The target is a bacterial VapC family toxin, the toxic half of a type II toxin-antitoxin system.

Target sequence: MIVFDTDHVNILQIGRGEQFAALMSRMENSVDRHFTTTIITVEEHMRGWLASIRRAKTTSQQIAPYSQLTNLVHFFQGWQLLPFDVEAAERFNDLRRSRIRVGTQDLKIASIALTHDALLITANERDFERVPGLQIEDWRWAT

The binder is a nanobody of 113 residues, numbered sequentially along the chain rather than by an antibody scheme.

Starting sequence: QVQLVESGGGLVQPGRSLRLSCAASGYTLSYYFNAWYRQAPGKQRELVASINANGNINYADSVKGRFTISRDNGKNTVYLQMNSLKPEDTAVYYCNVGLLRYWGQGTQVTVSS

Modelled complex:
């Protein structure tokens, strides 16, 4: 099982450039074809647009952020989304008790990936290396 | 259920043009990532061109300036215009929707003198 972090999901959403081409090549050549992301990544993508709707002073200012939410829903429709369930929450609490210095959202992503014994694909190797037992790779570069 | 039907393949001489079409049913193509892939005999399938929901386009270096991807939302169809065809473009061409999720059956393109 492969889990894409938010940074890699962003590259796929943009859909062009050298990092997109490299990421697509790595996916095409991967033996493990079980590509997933997490509900935490969905939350992170939604947060900015929900804030924009709340800040809007006019109905017309709401059109763009609602359009972006619509596009986001369609984008994630094709994904297997991994939940933050009881097992993930228990791993999250264990990692926090071990005083792992990783941001709360990243620690949730790591906990989900550990629950599934998944390979996490991320641009943030430095932070995720601190998580015991987590397998990580960066797919922004051609092999 | 998504169905993708490719058409427009054939045998052509080097330097000629072909236009591939991928008609979709069951999904609105403009909401999703759309791509053309190709697979030559004995080779791995490779990305040729893509267009996402926002209209962002990507091309393989080997086809830049010769191939053009486009989408007609009214016909729910994605196209690949292939100009200045070379023998190296000989492959089965596949339509893809949803980042490797849905595939057509493929259409053969053969470029030979």
């Amino acid at each position: 099982m492969i889990v894409f972090d938010t940074d890699h999901v962003n590259i796929l959403q943009i859909g062009r450039g050298e990092q997109f081409a490299a990421l697509m090549s790595r996916m095409e050549n991967s033996v493990d074809r079980h590509f997933t992301t997490t509900i935490i990544t969905v939350e992170e993508h939604m947060r900015g647009w929900l804030a924009s709707i709340r800040r809007a002073k006019t109905t017309s200012q709401q059109i763009a952020p609602y359009s972006q939410l619509t596009n986001l829903v369609h984008f994630f429709q094709g994904w297997q989304l991994l939940p933050f369930d009881v097992e993930a929450a228990e791993r999250f609490n264990d990692l926090r008790r071990s005083r792992i210095r990783v941001g709360t959202q990243d620690l949730k992503i790591a906990s989900i990936a550990l629950t599934h014994d998944a390979l996490l694909i991320t641009a943030n190797e430095r932070d995720f290396e601190r998580v015991p037992g987590l397998q990580i790779e960066d797919w922004r570069w051609a092999t | 259920q998504v169905q993708l039907v490719e058409s427009g393949g054939g045998l052509v001489q080097p330097g000629r043009s072909l236009r591939l079409s991928c008609a979709a049913s069951g999904y609105t193509l403009s909401y999703y990532f759309n791509a053309w892939y190709r697979q030559a005999p004995g080779k791995q399938r490779e990305l040729v061109a893509s267009i996402n929901a926002n209209g962002n386009i990507n091309y393989a270096d080997s086809v830049k300036g010769r191939f053009t991807i486009s989408r007609d939302n009214g016909k729910n169809t994605v196209y690949l215009q292939m100009n200045s065809l070379k023998p190296e473009d000989t492959a089965v061409y596949y339509c893809n929707v949803g980042l490797l999720r849905y595939w057509g059956q493929g259409t053969q393109v053969t470029v030979s003198s």

The site is made of helices and adjoining loops, where hydrophobic target residues such as L12, F20, M24 and F75 lie among polar ones such as E28, H74 and Q77. All structures and binding outcomes here come from computation, not measurement. Each variant carries substitutions in the template, meaning the best nanobody so far.

Problem: Do Y31L and F33V give the target a stronger partner than the starting design?

Solution: No, a weaker one is predicted. In the template's CDR1, Y31 rests on target H74, and F33 covers target F20 and M24. The smaller aliphatic side chains may fail to replace these rings, but the variant cannot be placed reliably, and neither substitution can be singled out.

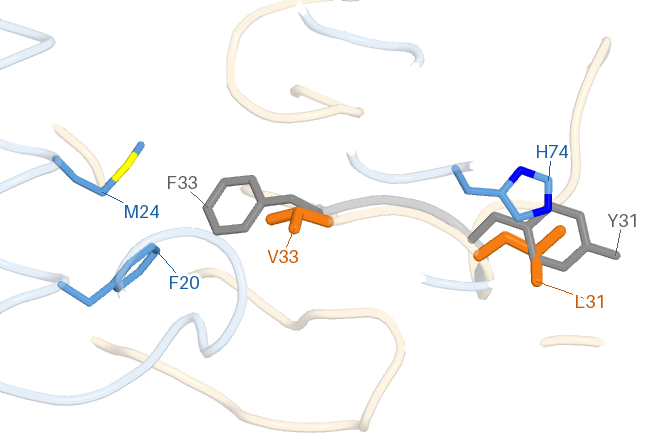
Y31L and F33V near target F20, M24 and H74, with old side chains gray, new ones orange and target residues blue. These views use one predicted model apiece and draw its polar contacts as dashes; the text counts only contacts that most of the models share.

Problem: How does R101I alter the interaction between binder and target?

Solution: It leaves the predicted interaction about the same, and the template stays. In CDR3, arginine and isoleucine both lie against target G78, which suggests that this contact needs no positive charge.

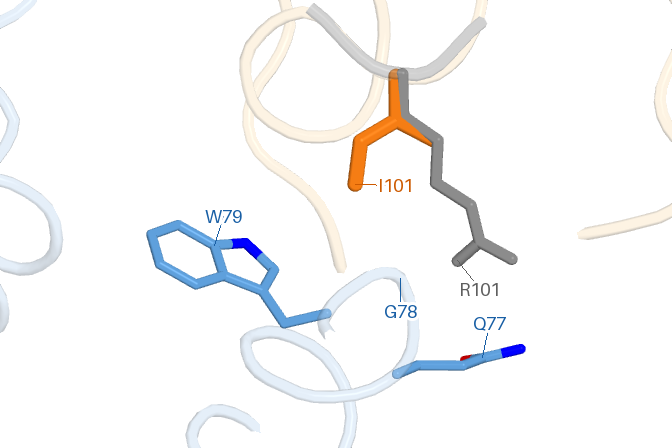
R101I beside target Q77, G78 and W79.

Problem: Do Y32F and R101Q leave binding intact?

Solution: No, they impair predicted binding. The template's Y32, in CDR1, touches target H74 and hydrogen-bonds to target Q77, while its R101 meets target G78. Loss of the tyrosine hydroxyl is a plausible cause, but the variant's position is uncertain and the glutamine could also matter.

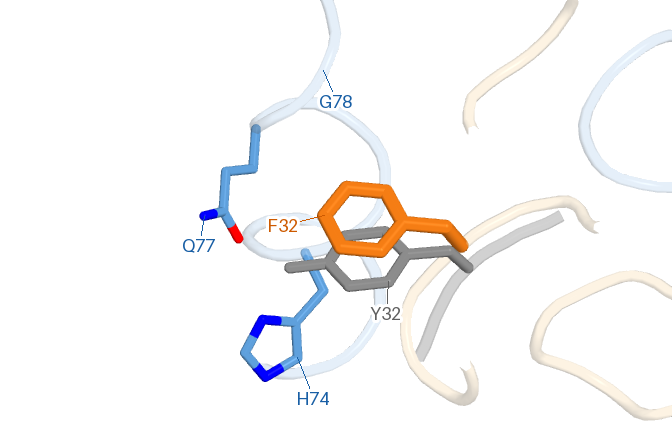
Y32F with target H74, Q77 and G78.

Problem: Would Y31N with S50F make a stronger partner than the template?

Solution: No, the computed partner is weaker. Y31N removes the ring that meets target H74, and S50F adds bulk in CDR2, where serine only grazes target G15 and F20. Lost contact or crowding could be responsible, though there is no dependable model of the complex to decide between them.

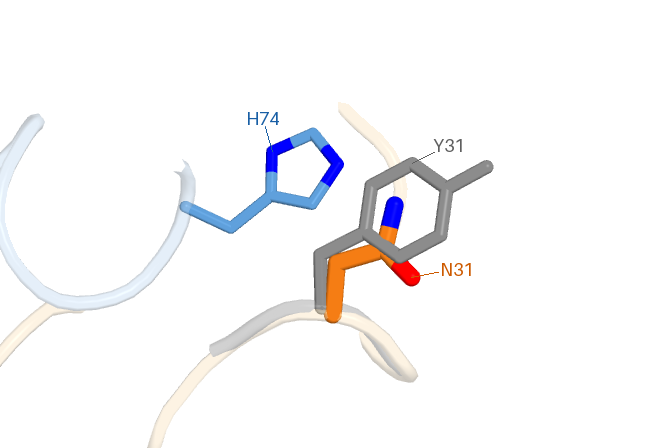
Y31N near target H74, with the variant laid onto the earlier design's pose.

Problem: State how G98N alters the interaction.

Solution: The predicted interaction is enhanced, and this variant becomes the template. Glycine at this CDR3 position makes no lasting contact, whereas asparagine hydrogen-bonds to the backbone of target Q77. Binder R101 also gains contact with target W79. The new amide probably anchors CDR3 against the target's loop.

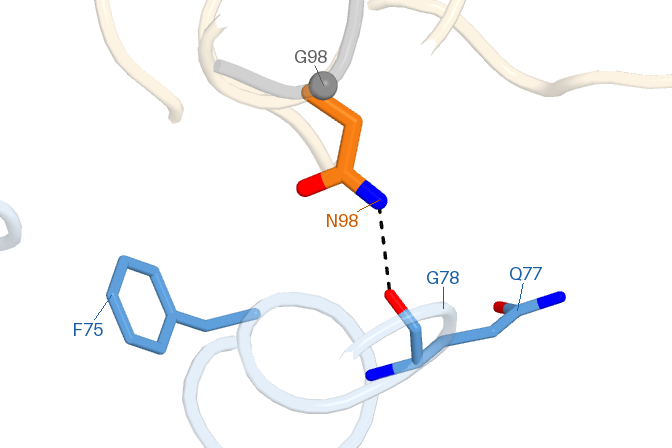
G98N alongside target F75, Q77 and G78.

Problem: Is binding preserved with N52S and R101I?

Solution: No, modelled binding suffers. In CDR2, N52 hydrogen-bonds to the backbone of target Q13 and I14, which the shorter serine scarcely reaches. Binder I101 still meets target G78 and W79 but lacks the arginine's bond to the G78 backbone. Since R101I alone is neutral in the starting design, N52S is the likelier cause.

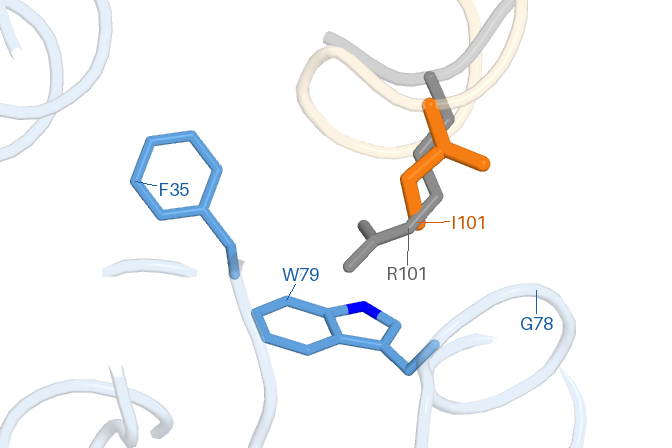
R101I with target F35, G78 and W79.

Problem: Does the target gain a stronger partner from N56G and L99T?

Solution: No, a weaker one is expected. Glycine in CDR2 gives up a bond to the backbone of target I14 and contact with target R16. In CDR3, leucine spans target L12, M24 and F75, but the smaller, more polar threonine reaches only M24. Binder N98 also loses its bond to target Q77, and binder R101 parts from target W79. Either substitution could contribute.

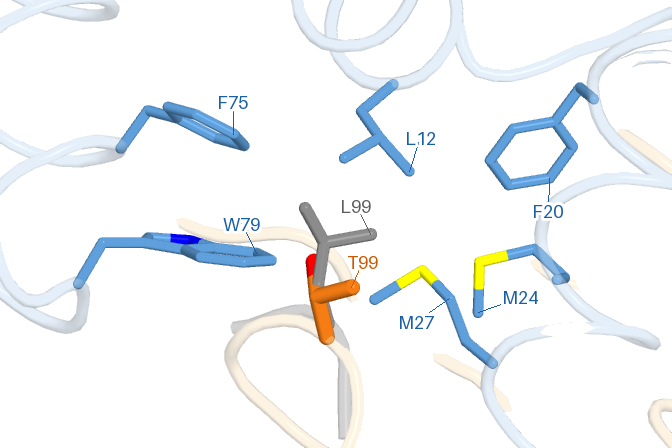
L99T among target L12, F20, M24, M27, F75 and W79.

Problem: What do L100F and R101I together do to the interaction?

Solution: They enhance it in the prediction, and both enter the template. In CDR3, L100 touches target M24, M27 and E28, while F100 lies against target M27, F35 and W79, where its aromatic neighbors plausibly suit it. Binder I101 keeps contact with target G78 and W79 but loses a backbone bond.

Elsewhere, binder N98 adds a bond to the backbone of target F75. In the framework, Y37 loses its hydrogen bond to target E28, and R45 forms a salt bridge with that glutamate, though it also nears the like charge of target R33. The earlier results with R101I point toward the phenylalanine, but this pair does not isolate it.

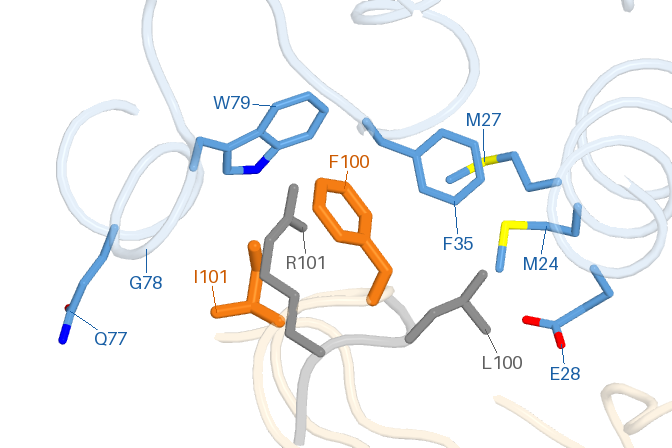
L100F and R101I with target M24, M27, E28, F35, G78 and W79.

Problem: Does binding hold up under Y27F and Y32N?

Solution: No, it is predicted to weaken. Either ring at CDR1 position 27 touches target Q77. Binder N32, however, only brushes target H74 and F75, losing the tyrosine's packing on target H74 and Q77 and its bond to the latter. That loss is the more likely explanation.

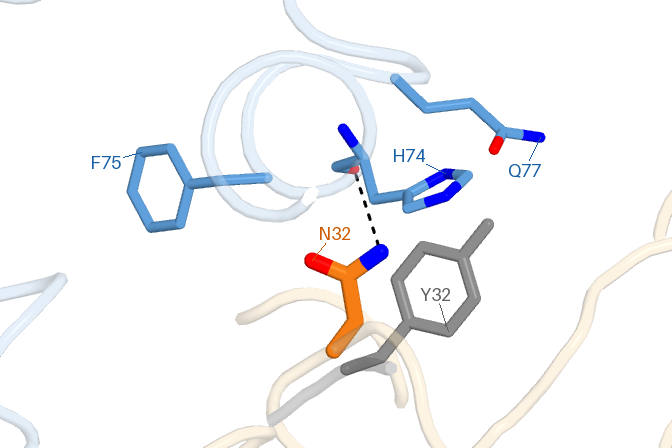
Y32N near target H74, F75 and Q77.

Problem: Is the nanobody a stronger partner with N98Y and L99S?

Solution: No, it is computed to be far weaker. The template's N98 bonds to the backbone of target F75 and Q77, and its L99 covers target L12, M24 and F75. A bulky ring and a small polar side chain could undo both CDR3 anchors, although no trustworthy arrangement emerges to show this.

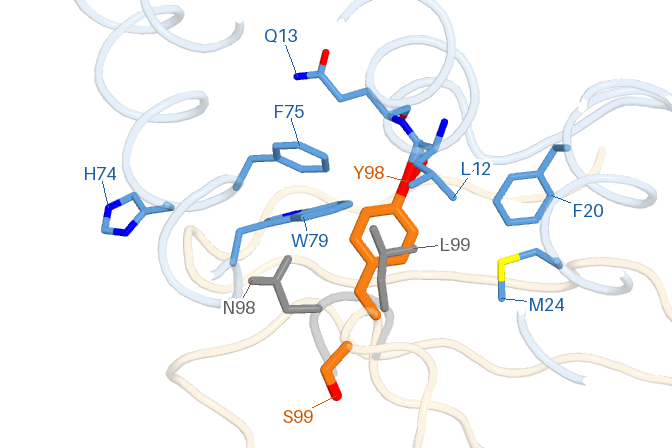
N98Y and L99S with target L12, F20, M24, H74, F75 and W79.

Problem: State how F100Y changes the interaction.

Solution: The modelled interaction is diminished. Tyrosine keeps target M27 and F35, adds target M24 and hydrogen-bonds to target E28, but leaves target W79. Binder N98 also loses its bond to target F75. The hydroxyl seems to draw the ring out of its hydrophobic seat, at a cost the new bond does not repay.

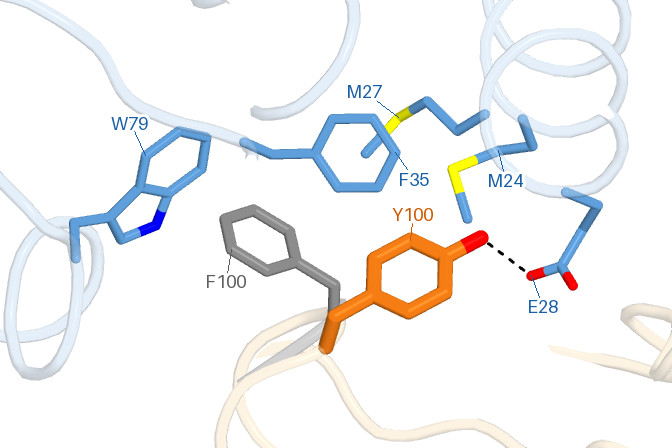
F100Y amid target M24, M27, E28, F35 and W79.

Problem: Do F33W and L99A leave binding intact?

Solution: No, they severely impair predicted binding. In the template, F33 meets target F20, and L99 meets target L12, M24 and F75. Alanine probably leaves that patch uncovered, and tryptophan may crowd its neighbors. With the variant's placement unresolved, their shares are unknown.

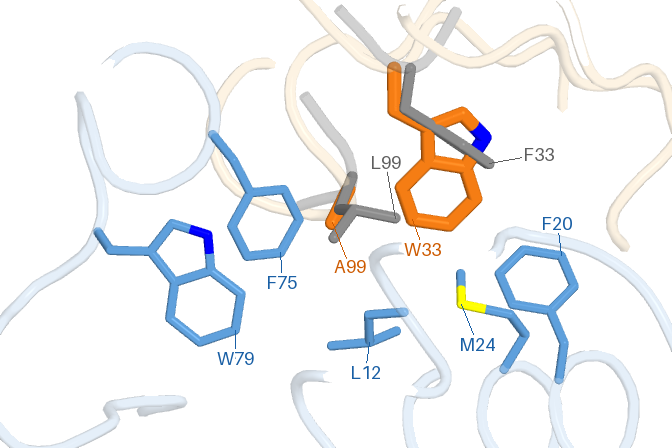
F33W and L99A near target L12, F20, M24, F75 and W79.

Problem: Do Y31Q and N58Y offer the target a stronger partner than the template?

Solution: Yes, a stronger one is predicted, and both are carried forward. Binder Q31 keeps the contact with target H74 and adds a hydrogen bond to it, as does binder Y32. In CDR2, N58 touches only target F20, while the broader tyrosine also covers target A21. Framework L47 joins in on target F20. The gain could come from the polar bonds, the wider packing or both.

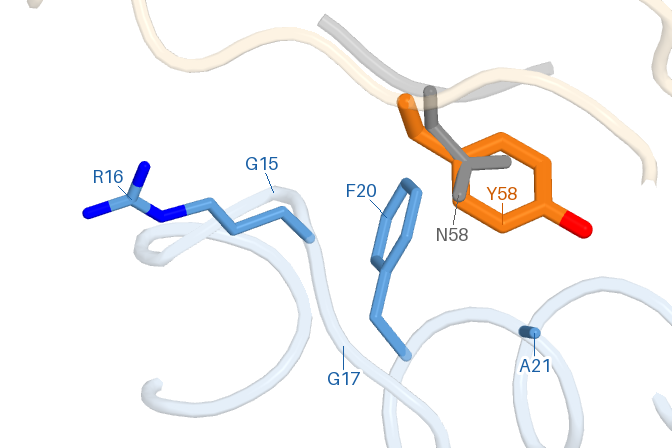
N58Y beside target G15, R16, G17, F20 and A21.

Problem: How does N54F affect the interaction?

Solution: It diminishes the computed interaction. This CDR2 asparagine hydrogen-bonds to target Q68, whereas phenylalanine lies against target Q13, N71, L72 and F75. Binder Y32, N52 and A53 gain contacts too, but binder Q31 and Y32 both lose their bonds to target H74. Fitting the ring apparently shifts the nanobody at the expense of CDR1.

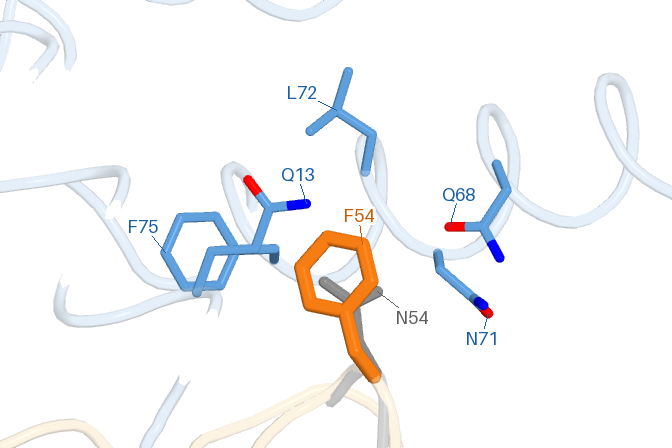
N54F with target Q13, Q68, N71, L72 and F75, the old binder laid onto the new pose.

Problem: Is binding maintained with F100L?

Solution: No, predicted binding falls sharply. Leucine retains target M27 but loses target F35 and W79, and framework L47 slips off target F20. This reversal isolates position 100 and suggests that the ring's reach into the aromatic patch matters greatly.

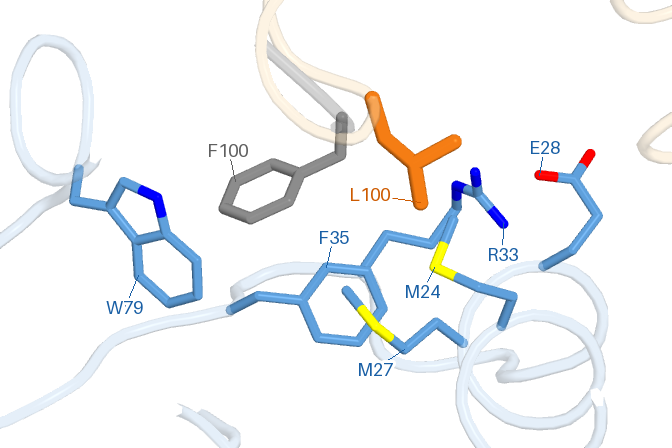
F100L among target M24, M27, E28, R33, F35 and W79.

Problem: Would Y32N and I101Q yield a stronger partner?

Solution: No, a much weaker one is expected. Binder N32 loses the tyrosine's bonds and packing with target H74 and Q77. Binder Q101 hardly reaches target G78, where isoleucine covers both it and target W79. Binder L99 and F100 shift contacts, with F100 leaving target W79, and the binder's R45 salt bridge and N98 bond to target Q77 disappear. The two substitutions seem to unsettle much of the interface.

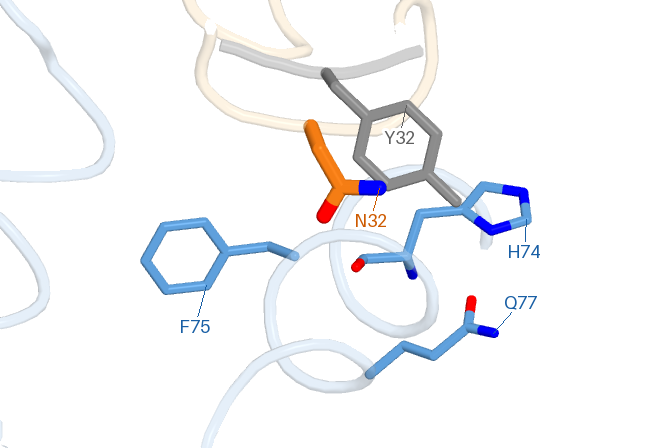
Y32N beside target H74, F75 and Q77.

Problem: State how Q31Y and L99F alter the interaction.

Solution: They leave it essentially unaltered in the prediction, so the template is kept. Binder F99 touches target L12, M24 and F75 just as leucine does. Binder Y31 still meets target H74, though both CDR1 bonds to that histidine vanish. Those bonds may be dispensable, or the two substitutions may offset each other.

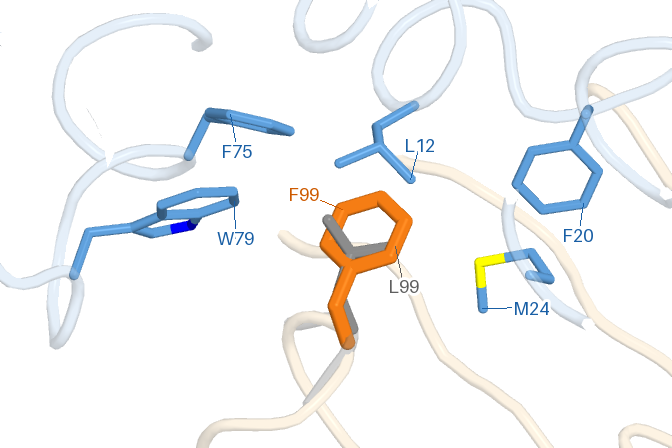
L99F with target L12, F20, M24, F75 and W79.

The best design overall carries Y31Q, N58Y, G98N, L100F and R101I. It is predicted to bind far better than the starting nanobody, with moderate confidence in its modelled interface.

Final sequence: QVQLVESGGGLVQPGRSLRLSCAASGYTLSQYFNAWYRQAPGKQRELVASINANGNIYYADSVKGRFTISRDNGKNTVYLQMNSLKPEDTAVYYCNVNLFIYWGQGTQVTVSS

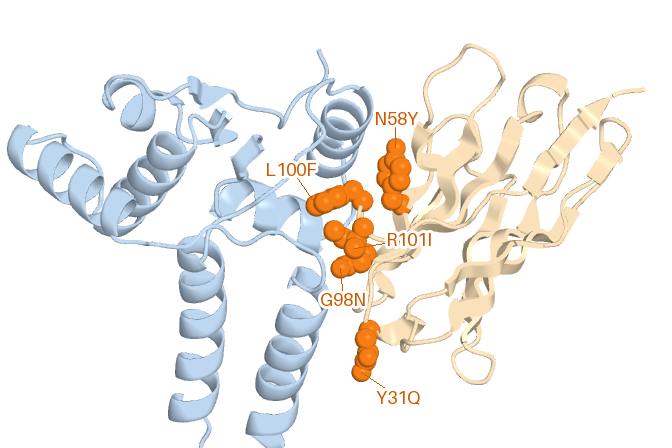
The whole final complex, with the target pale blue, the binder pale orange and side chains that differ from the start as orange spheres.

Against this target, the predictions favor a CDR3 that combines a polar anchor with hydrophobic cover. That means asparagine at 98 to bond with the target backbone, a large nonpolar side chain at 99 for target L12, M24 and F75, and phenylalanine at 100 for target M27, F35 and W79. Positions 98 and 100 have the clearest support, from single substitutions. Position 101 accepts isoleucine in place of arginine.

Around that core, the favored binder keeps Y32 against target H74 and Q77, F33 on target F20, and hydrogen-bonding asparagines at 52, 54 and 56. Binder Q31 and Y58 are favored as a pair.

The predictions argue against leucine or tyrosine at 100 and phenylalanine at 54, even where new contacts appear. Less directly, because the evidence comes from paired substitutions, they also discourage small side chains at 99, replacing the binder's Y32 or F33, and shortening its N52 or N56.